Antibody Fv variants against Escherichia coli YdaS

Target, the putative transcriptional regulator YdaS: MKKENYSFKQACAVVGGQSAMARLLGVSPPSVNQWIKGVRQLPAERCPAIERATRGEVLCEELRPDIDWSYLRRSACCSQNMSVKQLNDSNKSSFDHT

Starting Fv: VH: QVQLQESGPGLVKPSETLSLTCTVSGFSVSDYNLHWVRQAPGKGLEWLGVIRTSGDTHYNTPFTSRLTISVDTSKNQFSLKLSSVTAADTAVYYCARETDLYFDHWGQGTLVTVSS VL: EIVLTQSPDFQSVTPKEKVTITCRASQSINTPVHWYQQKPDQSPKLLIKHTSQLASGIPSRFSGSGSGTDFTLTINSLEAEDAATYYCQQSRYHQWTFGQGTKLEIK

Folding the sequences together gives this model.
């Protein structure tokens, strides 16, 4: 019994449907459908491209909540010497989707 | 062709349970997320809930204590039970099939009147 | 809960005129809305999916647009058979909602 990935389904709708997402990711439409239905787990390495394609509307944290995305974002922040305000705005965006 | 058809009693007494069945053809109930939507006379559409292919359900918040949606794959049907009905539950009830977060096919609707 | 507010609630229009119906979300959803047409004593019918894509068999005089909180349905050159009630719908966050409806009548 496989659960639908509702967040990824939303991301597909944001970009114009399953076929549009498949073109954006360079994968087949059946692969997108299998990820939506949960037949195959959405690969974690694709989540950043999906977040970018939705212009941040659907986040990596929503797409694969089992992965420690906060650690990955902190590493990028430290290497770029970003301000605390910029980091807080990113985290606030994640909370605003609830 | 894809068809959905609601059936059940048209009259239900207050405090009793409203029970409806949607019989589908042209597709399997196990392959699509399936919804119930209602419309009180002269009013707008109100989403009630969904049963997903996984068996998971999500209900509109006001109905969480009274609503049950279930599926019978052997009969290619899915059902709605709404307990403790009042006159406010008088409506046309529709079953609908979801594709990509929208409803691509609807049943014809069935009027259920809650009256003593 | 995301509330969708349509405007106007009712409009009486002359054939061949352009009609615009708005759907405003109570908060930014940045996800598509979908539009349905319901004629008297009929089930709703899908008109527009994913904000701007015509459903199969829908005349090109119908179009949709919008993002964020503001969405529109446009009927270019209204026909008599377009007299109906129109609903917008969204599904962000597992709670599906419809707008309250916009009734169009022909003068």
């Amino acid at each position: 019994m496989k659960k639908e990935n509702y967040s990824f389904k939303q991301a597909c709708a944001v970009v114009g449907g399953q076929s549009a997402m498949a073109r954006l990711l360079g994968v087949s439409p059946p692969s997108v459908n299998q990820w939506i239905k949960g037949v195959r787990q959405l690969p974690a390495e694709r989540c950043p491209a999906i977040e970018r394609a939705t212009r941040g509307e659907v986040l990596c944290e929503e797409l694969r909540p089992d992965i420690d995305w906060s650690y990955l974002r902190r590493s990028a922040c430290c290497s770029q010497n970003m301000s605390v305000k910029q980091l807080n705005d990113s985290n606030k965006s994640s909370f605003d989707h609830t | 062709q894809v068809q959905l058809q609601e059936s059940g009693p048209g009259l239900v007494k207050p405090s009793e349970t409203l029970s409806l069945t949607c019989t589908v053809s042209g597709f399997s109930v196990s392959d699509y997320n399936l919804h119930w939507v209602r419309q009180a006379p002269g009013k707008g559409l109100e989403w009630l809930g969904v049963i997903r292919t996984s068996g998971d359900t999500h209900y509109n918040t006001p109905f969480t204590s009274r609503l049950t949606i279930s599926v019978d794959t052997s009969k290619n049907q899915f059902s709605l039970k709404l307990s403790s009905v009042t006159a406010a539950d008088t409506a046309v009830y529709y079953c609908a099939r979801e594709t990509d977060l929208y409803f691509d096919h609807w049943g014809q609707g069935t009027l259920v009147t809650v009256s003593s | 809960e995301i509330v969708l507010t349509q405007s106007p609630d009712f409009q009486s229009v002359t054939p061949k005129e352009k009609v615009t119906i708005t759907c405003r979300a109570s908060q930014s959803i940045n996800t598509p809305v979908h539009w349905y047409q319901q004629k008297p004593d009929q089930s709703p019918k899908l008109l527009i999916k994913h904000t701007s894509q015509l459903a199969s068999g829908i005349p090109s005089r119908f179009s949709g647009s919008g993002s964020g909180t503001d969405f529109t349905l446009t009927i270019n050159s209204l026909e008599a058979e377009d007299a109906a009630t129109y609903y917008c719908q969204q599904s962000r966050y597992h709670q599906w909602t419809f707008g309250q409806g916009t009734k169009l009548e022909i003068k």

The site ran from target loop residues K2, K3 and E4 along a helix bearing Y6, K9, Q10, A13 and V14 to G16, G17 and Q18. It also took in target K37 and the acidic E57 and E62. Numbering is sequential along each chain, not by an antibody scheme.

Nothing was measured in a lab: all structures and effects came from computational prediction. Each round was compared with the baseline, the best design up to that point.

Round 1. Heavy-chain D56Y with light-chain Q53L was predicted to be strongly deleterious. The aspartate had formed a salt bridge with target K3, and the glutamine had hydrogen-bonded to the backbone of target G16. Neither replacement offered the same chemistry, but the variant could not be placed reliably and the two effects were not separable. Both mutations were dropped.

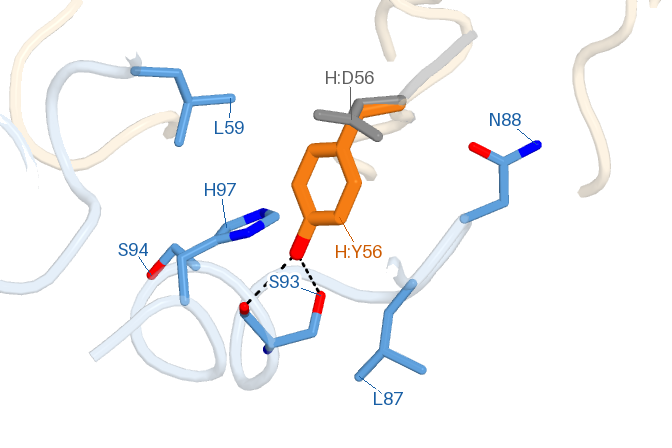
Heavy-chain D56Y, with the old binder overlaid on the new pose, showing the old side chain in gray, the new in orange and target residues including L59, L87 and H97 in blue. These views use one predicted model apiece and draw its polar contacts as dashes; the text counts only contacts that most of the models share.

Round 2. Light-chain R92Y alone was computed to be highly unfavorable. The arginine had made a salt bridge with target E62 and a hydrogen bond to the backbone of target E57. Tyrosine gave no trustworthy pose, suggesting that positive charge mattered beside this acidic patch. The arginine stayed.

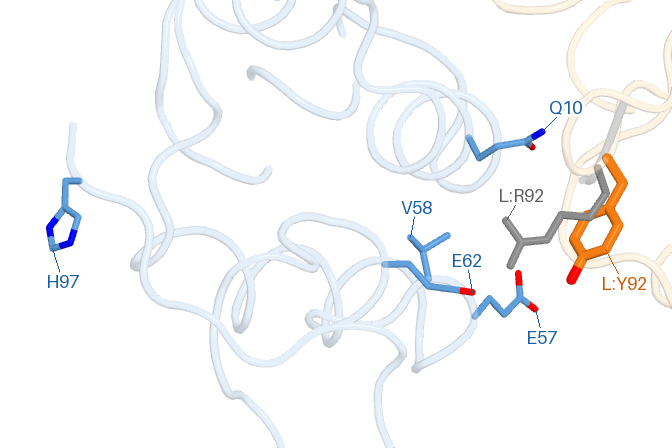
Light-chain R92Y with target Q10, E57, V58 and E62.

Round 3. Light-chain N30R plus Y93N was predicted, with some doubt, to destabilize the complex and was not kept. The original asparagine had hydrogen-bonded to target E57 and rested against it. Arginine bonded to E57 through its backbone and reached the backbones of target T54 and R55, bringing two positive charges close together. Light-chain position 93 only grazed the target with either residue.

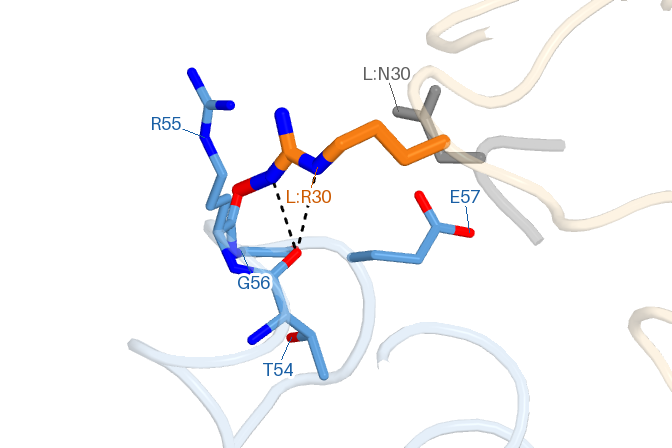
Light-chain N30R with target T54, R55, G56 and E57.

Round 4. Heavy-chain L101H with light-chain S91I was predicted to destabilize the complex severely. The leucine had nestled against target Y6, K9 and Q10, while the serine's backbone had bonded to Y6 and Q10. Added polarity or crowding may have disturbed this region, but no dependable pose was available to tell. The baseline stood.

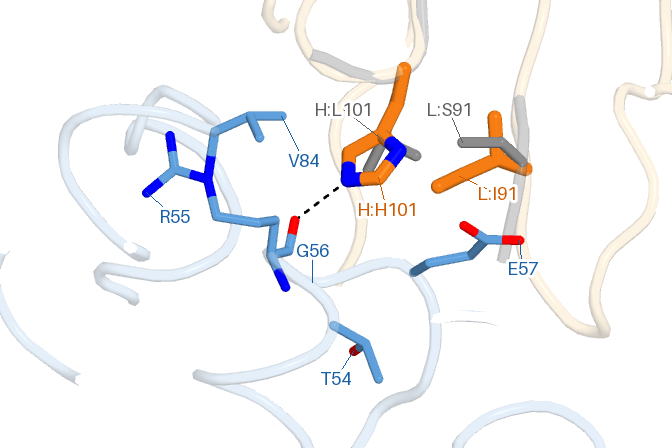
Heavy-chain L101H and light-chain S91I, with the old binder overlaid on the new pose, alongside target T54, R55, E57 and V84.

Round 5. Heavy-chain R52D with light-chain Y93N was computed to be slightly favorable, and the pair entered the baseline. The arginine's salt bridge to target E4 and packing against target Y6 disappeared, and the aspartate made no consistent contact. Light-chain position 93 remained peripheral. Light-chain H94 gained a backbone hydrogen bond to target Y6, but other bonds were lost, so the contacts did not explain the gain.

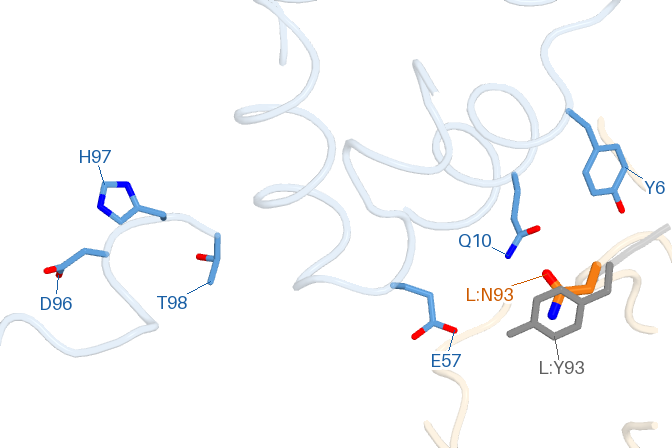
Light-chain Y93N with target residues including Y6, Q10 and E57.

Round 6. Heavy-chain N33S was predicted to stabilize the complex and was carried forward. Serine hydrogen-bonded to target E4, as asparagine had. Nearby, the backbone of heavy-chain D31 gained a bond to target K37, and heavy-chain D52 settled against target E4 despite their like charges. Light-chain R92 lost a salt bridge to target E57. The shorter side chain may have let the heavy-chain loops sit closer while preserving its bond.

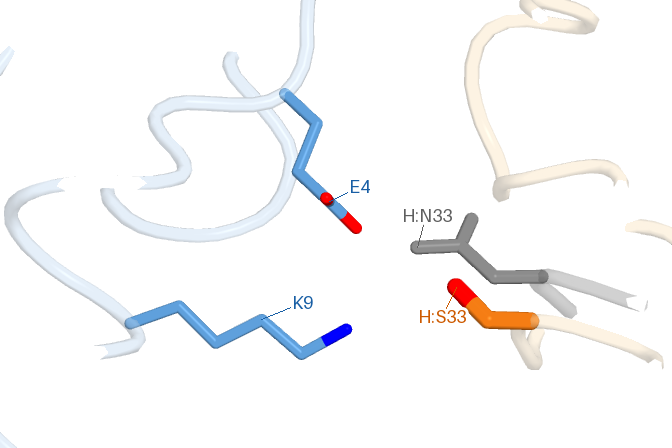
Heavy-chain N33S with target E4 and K9.

Round 7. Heavy-chain D56Q with light-chain N30K was predicted to be neutral, leaving the baseline unchanged. Glutamine gave up the salt bridge to target K3, and lysine lay against target E57 without the earlier bond to its backbone. Heavy-chain T53 picked up contact with target K37. The K3 salt bridge therefore seemed dispensable in this combination.

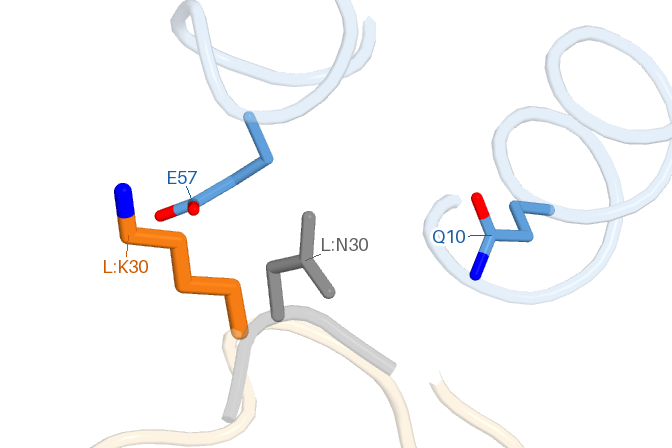
Light-chain N30K with target Q10 and E57.

Round 8. Light-chain N30H and H94L together were computed to make no appreciable difference and were not adopted. The new histidine kept the bond to the target E57 backbone and added one to its side chain. Leucine still touched target Y6, but the backbone hydrogen bond from that position was gone. Gains and losses, which extended to heavy-chain contacts with target E4 and Y6, may have cancelled.

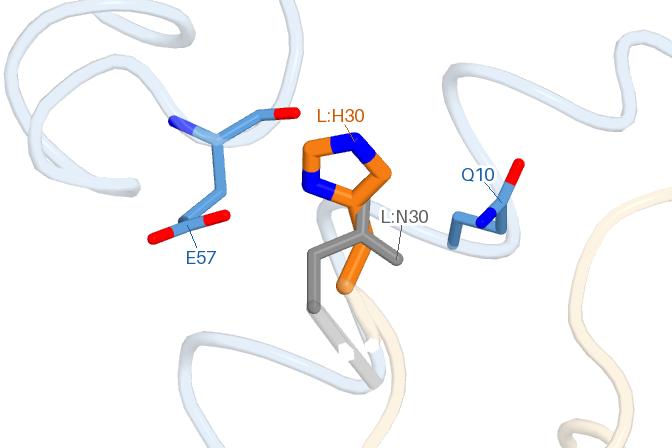
Light-chain N30H with target Q10 and E57.

Round 9. For light-chain H94I alone, the prediction was mildly deleterious, so histidine stayed. Like leucine, isoleucine kept the packing against target Y6 and lost the backbone bond. Heavy-chain S33 also lost its bond to target E4. Nonpolar contact apparently did not quite replace histidine, a small cost that the partner mutation could have masked in round 8.

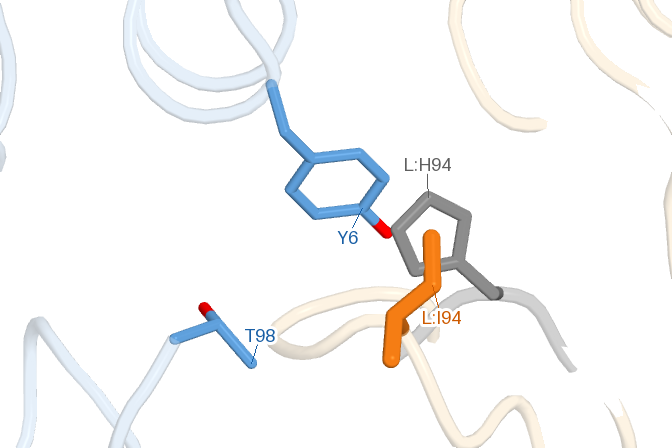
Light-chain H94I with target Y6 and T98.

Round 10. Light-chain N30D with H94S was computed to be very unfavorable and was discarded. Aspartate put a negative charge beside target E57 and lost the bond to its backbone. Serine scarcely reached target Y6, which also lost contacts with heavy-chain L101 and light-chain S91. Charge repulsion and poorer coverage of the aromatic ring were both plausible causes.

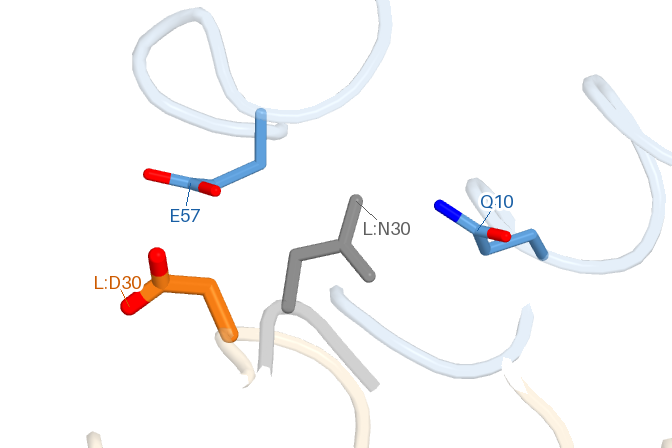
Light-chain N30D with target Q10 and E57.

Round 11. Heavy-chain D52S with light-chain W96F had a neutral predicted effect, and the baseline held. Serine removed the like-charge pairing with target E4 but also most of the contact, while the smaller phenylalanine only brushed target Y6. Heavy-chain S33 and S54 lost hydrogen bonds to target E4. Relief from repulsion may have offset these losses.

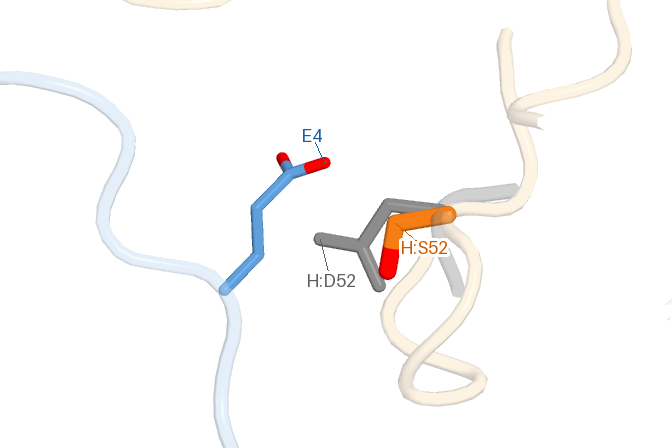
Heavy-chain D52S with target E4.

Round 12. Light-chain P32L was predicted to destabilize the complex. Proline had sat against target A13, whereas leucine met target Q10 and V14. The light chain gained hydrogen bonds to target Q10, but the heavy chain lost contacts with target E4, Q18 and K37. A larger, more flexible residue may have shifted how the Fv sat on the helix. Proline was retained.

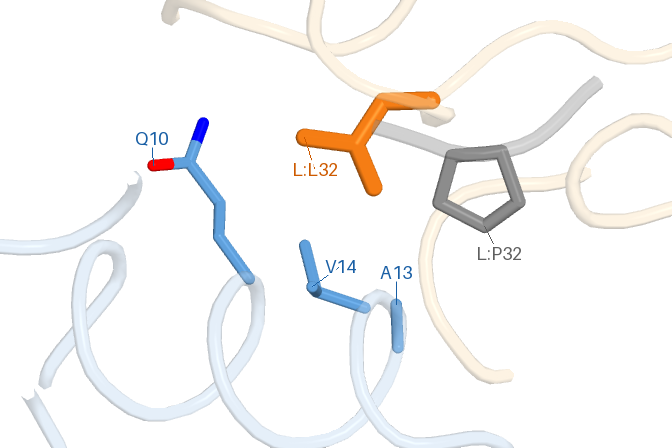
Light-chain P32L with target Q10, A13 and V14.

Round 13. Heavy-chain D52H plus S54Y was computed to be unfavorable and was set aside. Histidine stayed against target E4 without the like-charge pairing. Tyrosine lay against target K2, giving up serine's contact with target K3 and its bond to the E4 backbone. The added bulk may have fitted this target loop poorly, though neither mutation was tested alone.

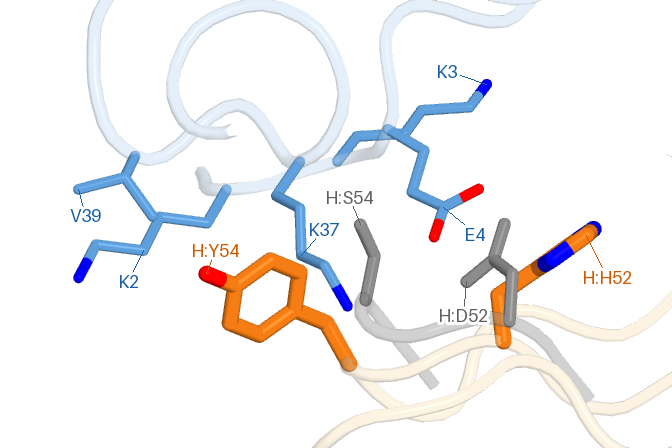
Heavy-chain D52H and S54Y with target K2, K3, E4 and K37.

Round 14. Light-chain N30R with T31I was predicted to be neutral and was not kept. Arginine formed a salt bridge with target E57 but again approached the positive target R55. Isoleucine extended threonine's contact with target Q10 to V14, while heavy-chain S33 lost its bond to target E4. The new contacts brought no net benefit.

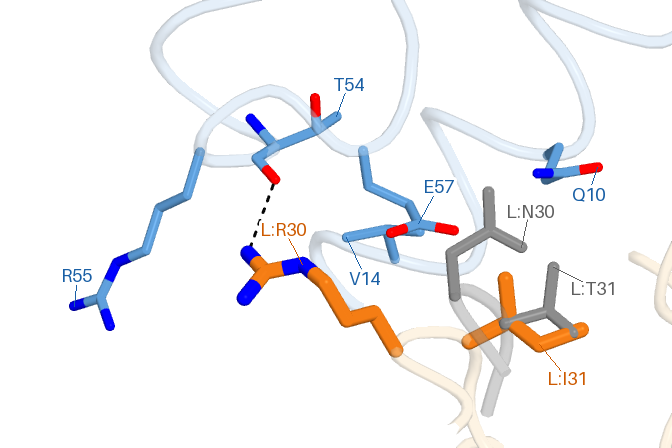
Light-chain N30R and T31I with target Q10, V14, R55 and E57.

Round 15. Light-chain N30R with S91F was predicted to be slightly beneficial and became the baseline. This time arginine preserved asparagine's contacts with target E57 and formed a salt bridge with target E62, without the close approach to R55. Phenylalanine traded serine's backbone bond to target Y6 for packing against it, while heavy-chain L101 lost its own Y6 contact. Heavy-chain D52 and T53 gained bonds to target Y6 and E4, respectively. Either mutation, or both, could have supplied the gain.

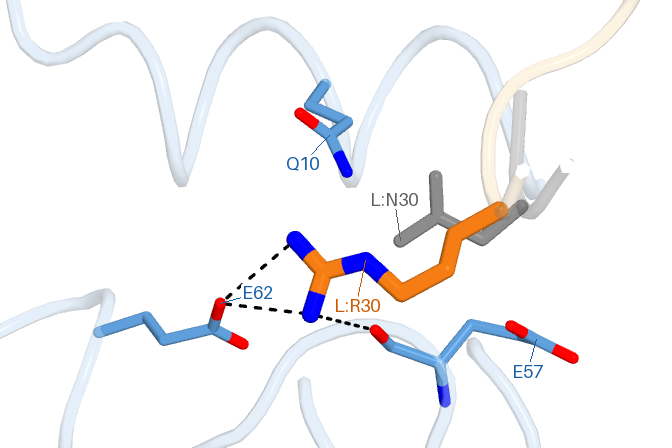
Light-chain N30R with target Q10, E57 and E62.

Round 16. Light-chain T31L with F91A was computed to be slightly unfavorable, so neither was adopted. Leucine touched target Q10 as threonine had. Alanine restored the backbone bond to target Y6 but removed the ring packing, and heavy-chain bonds to target E4 and Y6 were lost. This was consistent with a modest contribution from phenylalanine, without isolating it.

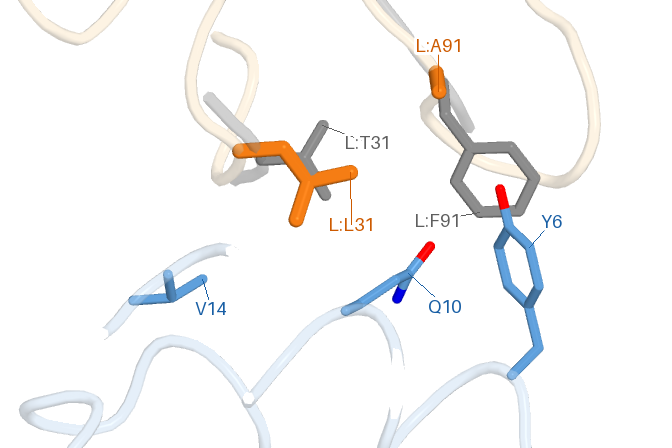
Light-chain T31L and F91A with target Y6, Q10 and V14.

Round 17. Heavy-chain D100L was predicted to be neutral, and aspartate stayed. Leucine gave up the hydrogen bond to target Q18 and spread across target K9, C12, A13, G17 and Q18. Broader nonpolar contact apparently just balanced the polar interaction it replaced.

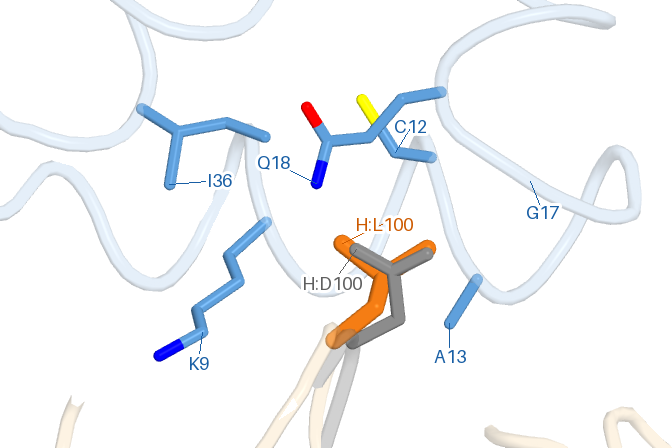
Heavy-chain D100L with target K9, C12, A13, G17 and Q18.

The best design overall came from round 15 and carried heavy-chain N33S and R52D with light-chain N30R, S91F and Y93N. It was computed to be far more favorable than the start, with a confidently modelled interface.

Its sequence: VH: QVQLQESGPGLVKPSETLSLTCTVSGFSVSDYSLHWVRQAPGKGLEWLGVIDTSGDTHYNTPFTSRLTISVDTSKNQFSLKLSSVTAADTAVYYCARETDLYFDHWGQGTLVTVSS VL: EIVLTQSPDFQSVTPKEKVTITCRASQSIRTPVHWYQQKPDQSPKLLIKHTSQLASGIPSRFSGSGSGTDFTLTINSLEAEDAATYYCQQFRNHQWTFGQGTKLEIK

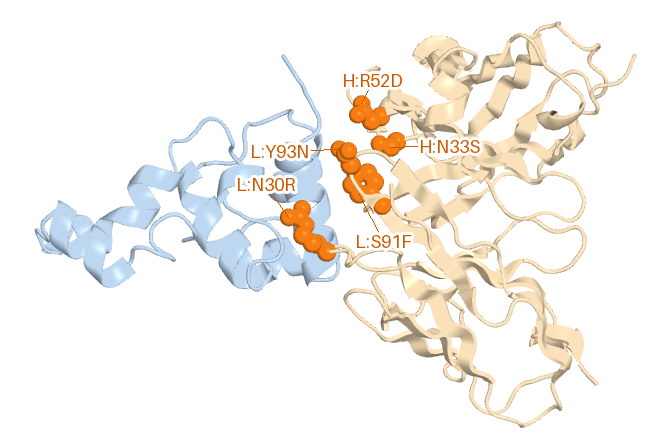
The whole final complex, with the target in pale blue, the binder in pale orange and side chains that differ from the start as orange spheres.

For a binder to this site, the predictions favored a small hydrogen-bonding residue facing target E4, with heavy-chain S33 the only isolated gain. They also favored aromatic company for target Y6, supplied by light-chain F91, H94 and W96, and the compact light-chain P32 against target A13 and V14. Heavy-chain E98 and L101 covered target K9 with a salt bridge and packing, though neither was varied alone. Heavy-chain position 100 accepted either aspartate or leucine.

At target E57 and E62, the predictions favored an arginine able to reach E62: light-chain R92 at the start and light-chain R30 in the best design. They argued against tyrosine at light-chain 92, leucine at light-chain 32 and, mildly, isoleucine at light-chain 94. On the weaker evidence of paired mutations, they also disfavored an acid beside target E57, stripping the packing from target Y6, and bulky rings against the target K2 to E4 loop.